Q: The target is a DUF3168 domain-containing protein from Dyadobacter, and the binder is a nanobody, with each chain numbered straight through from its first residue.
Target sequence: MIEKAIIQLLLQSLPLKAIVDTRIYPNIIKRAVYPAVFVAANRMNKVDCDADMGLKTGVVEIGVMGADYLKCLNAIIAIREKLDEYSGMVGNVGITFLNGEEAPDGYDENTEVHLKSIEFQAYARIKSST
Starting nanobody: QVQLVESGGGLVRPGGSLRLSCAASGSISDFRAMGWYRQAPGKQRELVARINSFFITKYADSVKGRFTISRDNAKNAVYLQMNSLKPEDTAVYYCNAEPSLYDPRQYWGQGTQVTVSS

The predicted pose of the binder on its target:
């Protein structure tokens, strides 16, 4: 699962851990403790011209939600430091990120929670093990 | 090709309610955002409500507190619950979907008429 590989990679960031601890989740969850990071890789699709090479390409979305805007901003900075132009193996997943592009900010007036989010173009290959 | 199909429009008295639905031929989880725009005769199309993949919503000021957008990935649909409808809400309502920051395409439904009149 590509989301698990991305989460494992983000857990290696000490600056990010200082902000969100281990609160890095695949997709949005209800009643999360903030600040938290949410990773979506639902837009990674098989390349049509890549006959069974296992290559997927698409967009990874990563959102940071929290009551403190500056912590959310600093979390995005840490995510960029880890993921911008990254290329490597995480378990059996080879993954490459291009530079991320930040989406417009969000704010939930009911919970008074900010969203800062970033999209990465990504390439992933899930290597079969024996 | 993605197709968006709206339903739930119609005629309603002031103070009434309607629920619009937007279904996609593909998966709605493939879009970073979906939403509703409306256009009254002689006016520009305007944002009504938008919901992103993190379930953060944005509303036009004129509909805050009366309209609620929701997203149901399991039913593959986006909904607009419209309460306390006013004659000023009369318009054609369009579903919209935005793929990503890297894809300039936007997908539009054909629209559904909402008429609020005595």
């Amino acid at each position: 699962m590509i989301e698990k590989a991305i989460i494992q990679l983000l857990l290696q960031s000490l600056p990010l851990k200082a902000i969100v601890d281990t609160r890095i989740y695949p997709n949005i969850i209800k009643r999360a403790v903030y600040p938290a990071v949410f990773v979506a890789a639902n837009r990674m699709n098989k390349v049509d011209c890549d006959a069974d090479m296992g290559l997927k390409t698409g967009v990874v979305e990563i959102g940071v939600m929290g009551a403190d805007y500056l912590k959310c901003l600093n979390a995005i900075i840490a995510i960029r430091e880890k993921l911008d132009e990254y290329s490597g193996m995480v378990g059996n997943v080879g993954i490459t990120f291009l530079n991320g592009e930040e989406a417009p900010d969000g704010y939930d007036e009911n919970t008074e929670v900010h969203l800062k989010s970033i999209e990465f173009q990504a390439y992933a290959r899930i290597k079969s093990s024996t | 090709q993605v197709q968006l199909v709206e339903s739930g429009g119609g005629l309603v008295r002031p103070g009434g309610s309607l629920r619009l639905s937007c279904a996609a031929s593909g998966s709605i989880s493939d879009f970073r955002a979906m939403g509703w725009y409306r256009q009254a005769p002689g006016k520009q199309r305007e944002l009504v409500a938008r919901i992103n993949s993190f379930f953060i919503t944005k509303y036009a000021d004129s509909v805050k507190g009366r309209f609620t957008i929701s997203r149901d990935n399991a039913k593959n649909a986006v909904y607009l619950q419209m309460n306390s409808l006013k004659p000023e809400d009369t318009a054609v309502y369009y579903c919209n979907a935005e793929p990503s920051l890297y894809d300039p395409r936007q997908y539009w439904g054909q629209g559904t008429q909402v008429t609020v009149s005595s």
What are the verdicts based on?

A: Everything here is computed: the structures are predicted, and the binding calls are read from the interfaces in them, with no laboratory measurement.

Q: Start with T57Y/L101H, one mutation in CDR2 and one in CDR3. What's the binding verdict?

A: Unfavorable: much weaker binding is predicted. In the working design, T57 only grazes the target's Y107, while L101 rests against the target's E101, A103 and E119 and makes a backbone H-bond to E119. With both mutations, the model no longer settles on a reliable placement, so there are no new contacts to read. Histidine is more polar than leucine and may suit that packing less well, but T57Y could share the blame. Neither is kept.

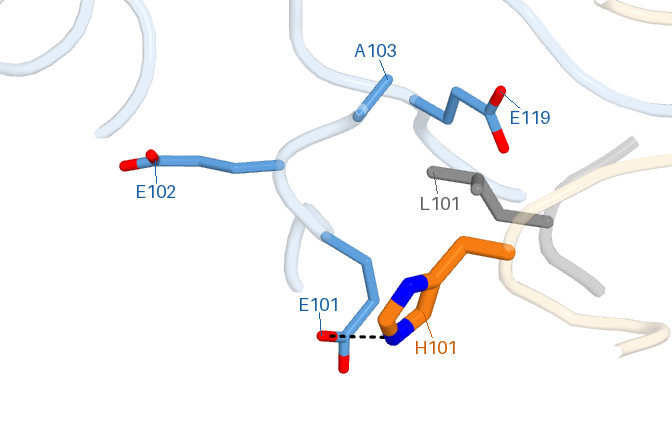
L101H in close-up, with the old side chain gray, the new one orange and target residues E101, E102, A103 and E119 blue. Dashes in these pictures mark polar contacts in a single prediction; the text counts only contacts that most of the models share.

Q: Next is S29L/S53R, in CDR1 and CDR2. Does it weaken or strengthen binding to the target?

A: It strengthens it, by prediction. S29 makes a backbone H-bond to the target's N42; L29 instead lies against N42 with its side chain. S53 has an H-bond to the target's E61, and R53 turns that into a salt bridge while also reaching A40. F54 gives up its contact with I62. Arginine's positive charge opposite acidic E61 is a likely benefit, though the two mutations aren't separated. Both join the working design.

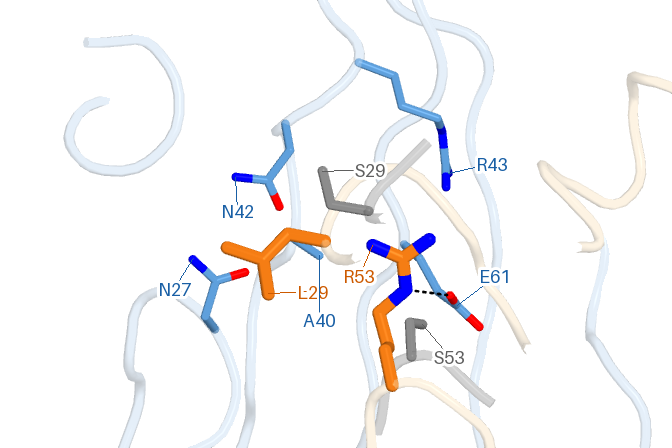
S53R and S29L in close-up, with target residues N27, A40, N42, R43 and E61.

Q: Now R32I/S100H, in CDR1 and CDR3. Would you expect it to destabilise the binder–target complex?

A: Yes, the complex is likely destabilised, and severely. R32 forms a salt bridge with the target's E119, and the small S100 sits against V59. The variant has no dependable predicted placement, so what I32 and H100 would touch is unknown. Isoleucine can't replace arginine's charge opposite E119, which may matter, but the histidine arrives at the same time. The working design stays as it is.

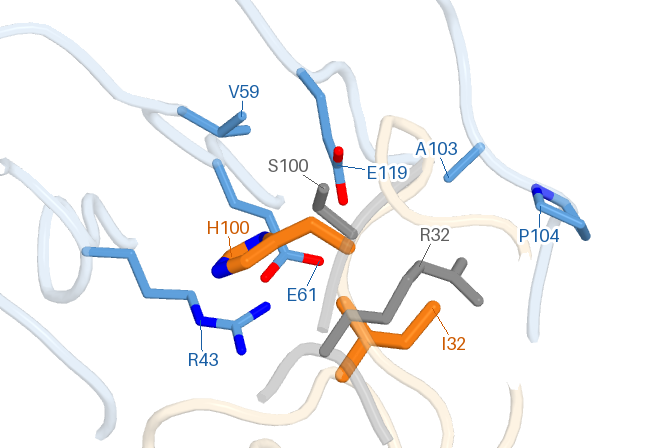
S100H and R32I in close-up, with target residues R43, V59, E61, A103, P104 and E119.

Q: If R53S/F54V/Y102F were made, two mutations in CDR2 and one in CDR3, would binding to the target suffer?

A: Yes, binding would suffer badly, according to the model. R53 holds E61 by a salt bridge and touches A40. F54 lies against F38, E61, G63 and L115. Y102 covers V59, E101, E119, F120 and Q121 on the target, and its side chain H-bonds to the backbone of E119. The triple variant gives no trustworthy pose. Serine's lack of charge opposite E61 is one plausible cost, but three changes at once leave the blame unassigned. None is carried forward.

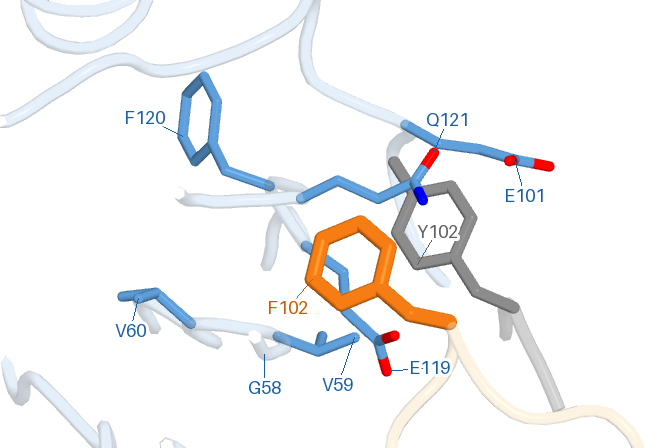
Y102F in close-up, the variant laid onto the earlier design's pose, with target residues G58, V59, V60, E101, E119, F120 and Q121.

Q: Assuming the D30S/P99D variant were built, with mutations in CDR1 and CDR3, would it beat the working design at binding the target?

A: Probably not; it is predicted to fall short. D30 contacts the target's R43 and makes a backbone H-bond to it; S30 keeps the contact but not the bond. P99 also has a backbone H-bond to R43, which D99 exchanges for a salt bridge. An acid facing an arginine looks sensible on paper, so the contacts don't explain the loss. D30 and P99 stay.

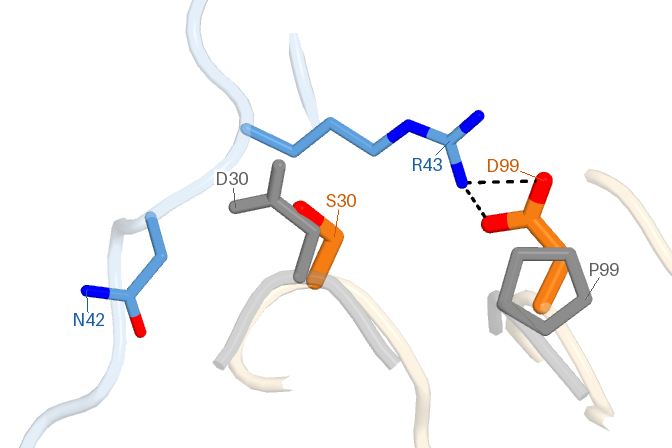
D30S and P99D in close-up, with target residues N42 and R43.

Q: What's the binding verdict on D30I/K58N, in CDR1 and CDR2?

A: Favorable: stronger binding is predicted. I30 gives up D30's contact and backbone H-bond with R43 and leans on N42 instead. Position 58 has no steady target contact as either lysine or asparagine. On contacts alone this looks like a loss, so they don't account for the gain, and the pair can't be split. Both mutations enter the working design.

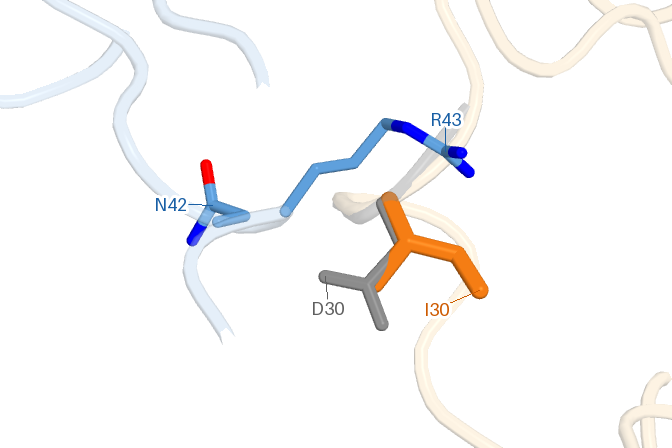
D30I in close-up, with target residues N42 and R43.

Q: Does R53Y/F54N/L101K, two mutations in CDR2 and one in CDR3, weaken or strengthen binding to the target?

A: It weakens it, and the predicted drop is large. Before the change, R53 has its salt bridge with E61 and also touches A40, F54 covers F38, E61, G63 and L115, and L101 sits against the target's E101, A103 and E119 with a backbone H-bond to E119. Afterward the model can't place the binder with confidence. Polar asparagine is probably a poor match for F38 and L115, but the other two mutations may contribute. All three are dropped.

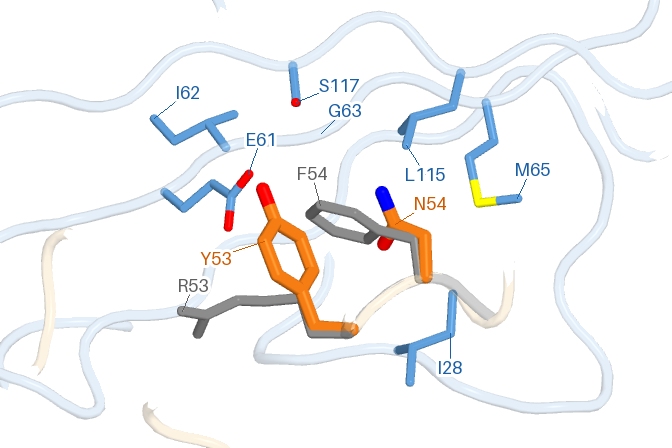
F54N and R53Y in close-up, the variant laid onto the earlier design's pose, with target residues I28, E61, I62, G63, M65, L115 and S117.

Q: P99L/L101V/Y102I changes three CDR3 residues. Would you expect it to destabilise the binder–target complex?

A: No, the complex is likely stabilised. P99 hardly meets R43, whereas L99 rests firmly against it. V101 keeps A103, E119 and the backbone H-bond to E119, but loses the target's E101. I102 keeps V59, E101, E119 and F120, loses Q121, and replaces the tyrosine side chain's H-bonds to the backbone of E101 and E119 with a backbone H-bond of its own to E119. Elsewhere, I30 moves from N42 to R43, R32 loses its salt bridge with E119, and I56 loses D108. The fuller contact at L99 may help, but the tally as a whole doesn't explain the gain. All three mutations are carried forward together.

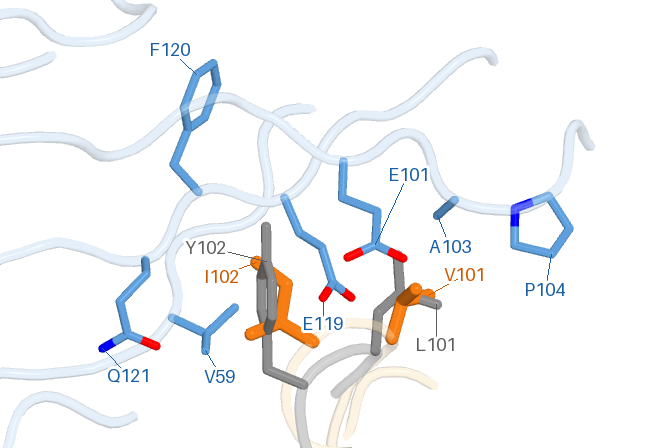
Y102I and L101V in close-up, with target residues V59, E101, A103, P104, E119, F120 and Q121.

Q: If I30M/D103G were made, in CDR1 and CDR3, would binding to the target suffer?

A: Yes, binding would be expected to suffer. I30 lies against R43, and M30 makes only slight contact there. D103 has a salt bridge with R43, and G103 has no steady contact at all. The binder's R105 also moves away from R43, which removes a clash of like charges. Losing the aspartate's negative charge opposite R43 is a reasonable suspect, though I30M isn't ruled out. Both original residues remain.

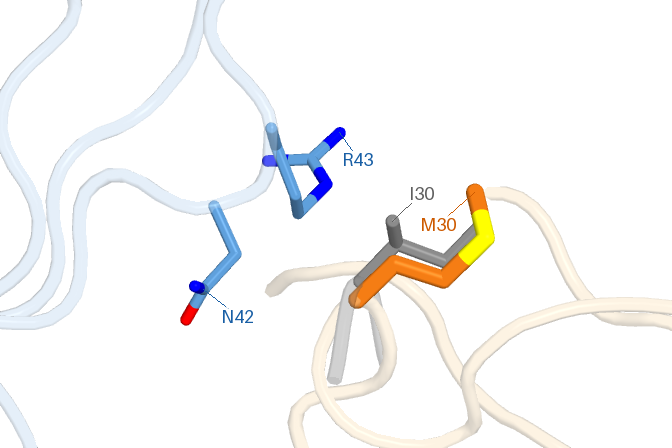
I30M in close-up, with target residues N42 and R43.

Q: Assuming the R53G/F55T variant were built, both mutations in CDR2, would it beat the working design at binding the target?

A: Probably not; it is predicted to fall far short. R53's salt bridge with E61 and contact with A40 vanish, leaving G53 just brushing I28. F55 sits against I28, while T55 has no steady contact. In CDR3, L99 swaps its side-chain contact with R43 for a backbone H-bond, I102 gains Q121, S100 leaves V59 and D103 loses its salt bridge with R43. Glycine has no side chain to pair with E61, a likely part of the cost. The working design is unchanged.

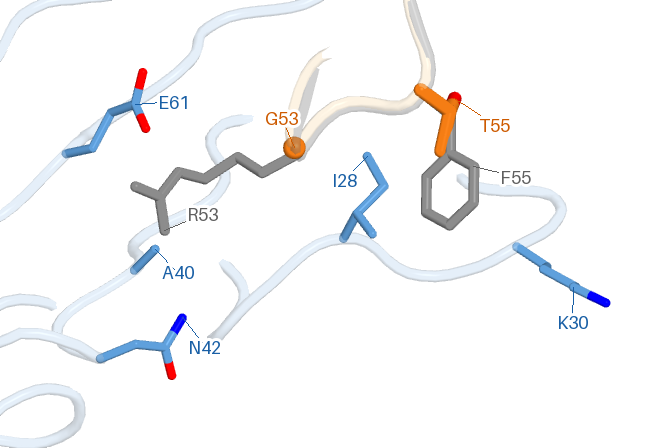
R53G and F55T in close-up, with target residues I28, K30, A40, N42 and E61.

Q: What's the binding verdict on L29F/R53S, in CDR1 and CDR2?

A: Unfavorable: much weaker binding is predicted. L29 touches N42, while F29 shifts to R43. S53 keeps an H-bond to E61 but not the salt bridge, and A40 is lost. I30 regains N42 and the binder's K64 pairs with E109, yet L99 and D103 lose their contacts with R43, and S100 loses V59. Uncharged serine probably holds E61 less well than arginine, but L29F comes with it. Neither is kept.

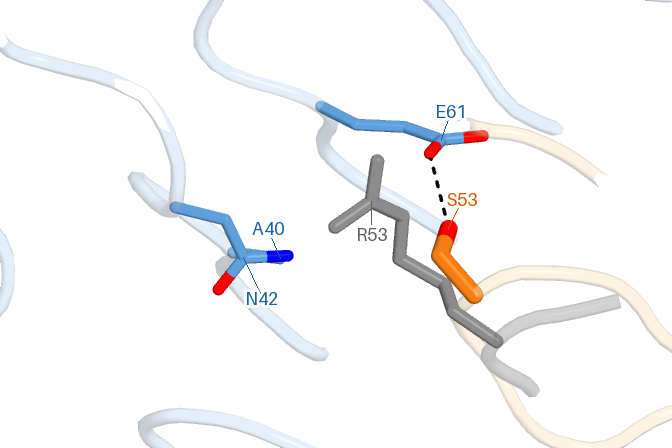
R53S in close-up, with target residues A40, N42 and E61.

Q: Does R32W/I102Y, in CDR1 and CDR3, weaken or strengthen binding to the target?

A: It weakens it, heavily, in the model. R32 now makes only light contact with E61, A103, P104 and E119. I102 covers V59, E101, E119 and F120 and has a backbone H-bond to E119. The variant yields no reliable pose. Tyrosine served at 102 in earlier working designs, so it can't be unsuitable in every setting, and the contacts don't say which mutation does the harm. R32 and I102 stay.

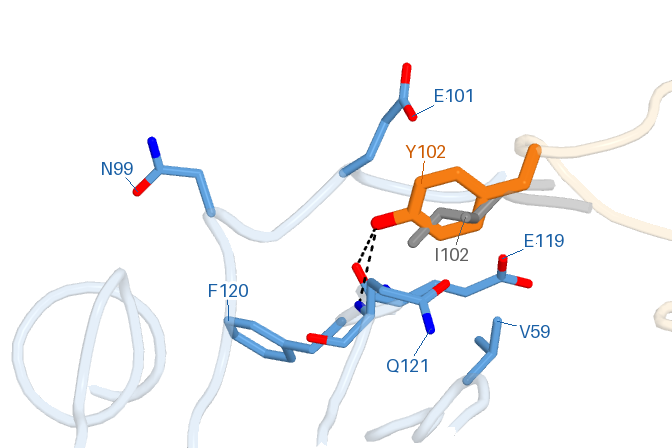
I102Y in close-up, with target residues V59, N99, E101, E119, F120 and Q121.

Q: Would you expect F55I/I102T, in CDR2 and CDR3, to destabilise the binder–target complex?

A: Yes, the complex is likely destabilised, by a wide margin. I55 still meets I28, as F55 does. T102 keeps the backbone H-bond to E119 and adds another H-bond to that residue, but of the surfaces I102 covers it retains only E101. S100 also loses V59. Threonine is more polar than isoleucine, which may suit V59 and F120 less, though F55I can't be cleared. Both mutations are set aside.

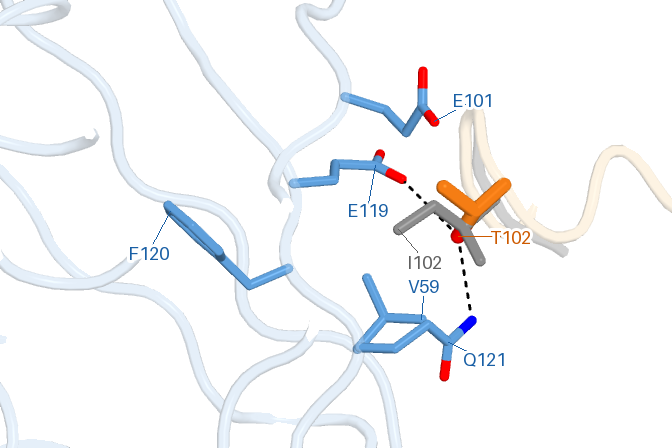
I102T in close-up, with target residues V59, E101, E119, F120 and Q121.

Q: If F54L/S100G were made, in CDR2 and CDR3, would binding to the target suffer?

A: Yes, binding would suffer greatly, by prediction. L54 keeps F38 and L115 and adds I28 and M65, but gives up E61 and G63. G100 loses V59 and only skims R43 and E119. Elsewhere, I102 gains Q121, R53 loses A40, D103 loses its salt bridge with R43, and R105 is no longer close to R43. Glycine's missing side chain may explain the loss at V59; how much F54L adds is unclear. F54 and S100 remain.

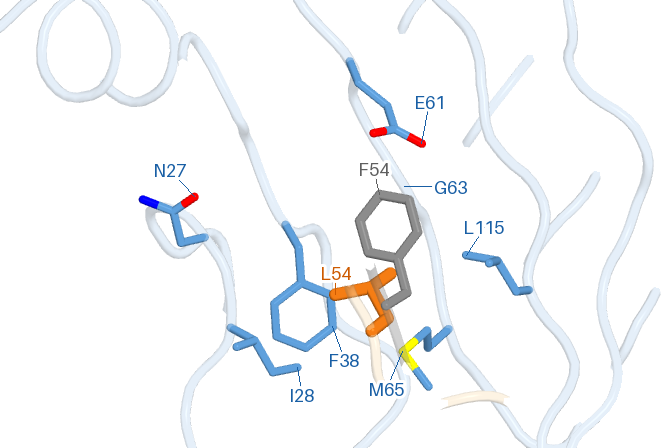
F54L in close-up, with target residues N27, I28, F38, E61, G63, M65 and L115.

Q: Assuming the L29S/R53S variant were built, in CDR1 and CDR2, would it beat the working design at binding the target?

A: Probably not; it is expected to fall short. S29 has an H-bond to N42 in place of leucine's contact, and S53 has an H-bond to E61 in place of the salt bridge, with A40 lost. I30 and L99 gain backbone H-bonds to R43 and F54 gains S117, but L99's side-chain contact with R43, S100's with V59 and D103's salt bridge with R43 all go. Trading a charged pairing for a neutral one at E61 is a likely cost, not an isolated one. Neither serine is adopted.

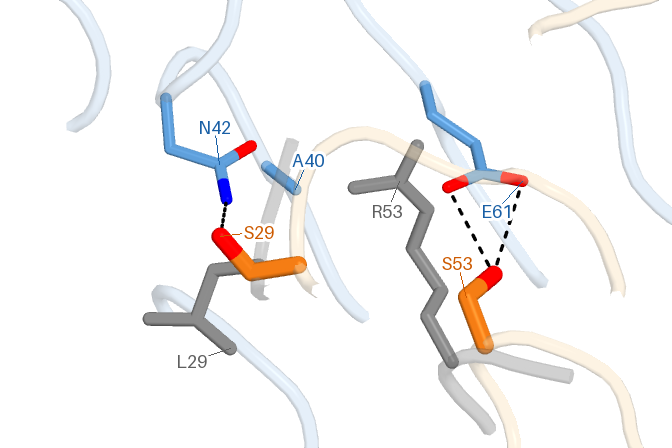
R53S and L29S in close-up, with target residues A40, N42 and E61.

Q: So which design finishes best?

A: The one carrying S29L, D30I, S53R, K58N, P99L, L101V and Y102I. It is predicted to bind far better than the starting nanobody.
Final nanobody: QVQLVESGGGLVRPGGSLRLSCAASGSILIFRAMGWYRQAPGKQRELVARINRFFITNYADSVKGRFTISRDNAKNAVYLQMNSLKPEDTAVYYCNAELSVIDPRQYWGQGTQVTVSS

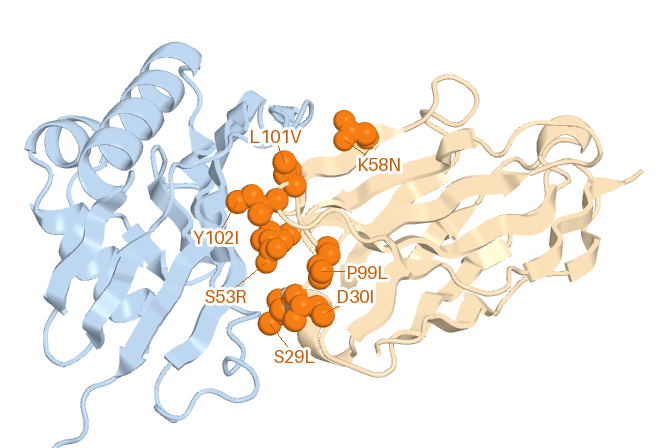
The whole final complex, with the target pale blue, the binder pale orange and the side chains that differ from the start shown as orange spheres.

Q: What does this target want from a binder?

A: The predictions favor a positive charge at 53, facing E61: arginine arrives in an improved variant, and serine, glycine and tyrosine there all appear in weaker ones. They favor phenylalanine at 54, against F38 and L115; valine, asparagine and leucine all accompany losses. Phenylalanine at 55 meets I28, and its threonine and isoleucine variants also do worse. Every one of these comparisons includes other mutations, so they are leanings, not proofs.

In CDR1, leucine at 29 and isoleucine at 30 are favored beside N42 and R43. In CDR3, the best set is leucine at 99, small serine at 100 near V59, valine at 101 and isoleucine at 102, with aspartate at 103 pairing with R43. Tyrosine at 102 also worked in earlier designs, so that preference may depend on its neighbours. The role of R32 is unsettled: both replacements coincide with large losses, yet its salt bridge is absent from the best design.

What to avoid, on this evidence, is removing the charge at 53, putting a polar or smaller side chain at 54, or stripping 103 to glycine. A new H-bond or salt bridge isn't enough by itself: P99D gains one with R43, and its variant is still predicted to bind less well.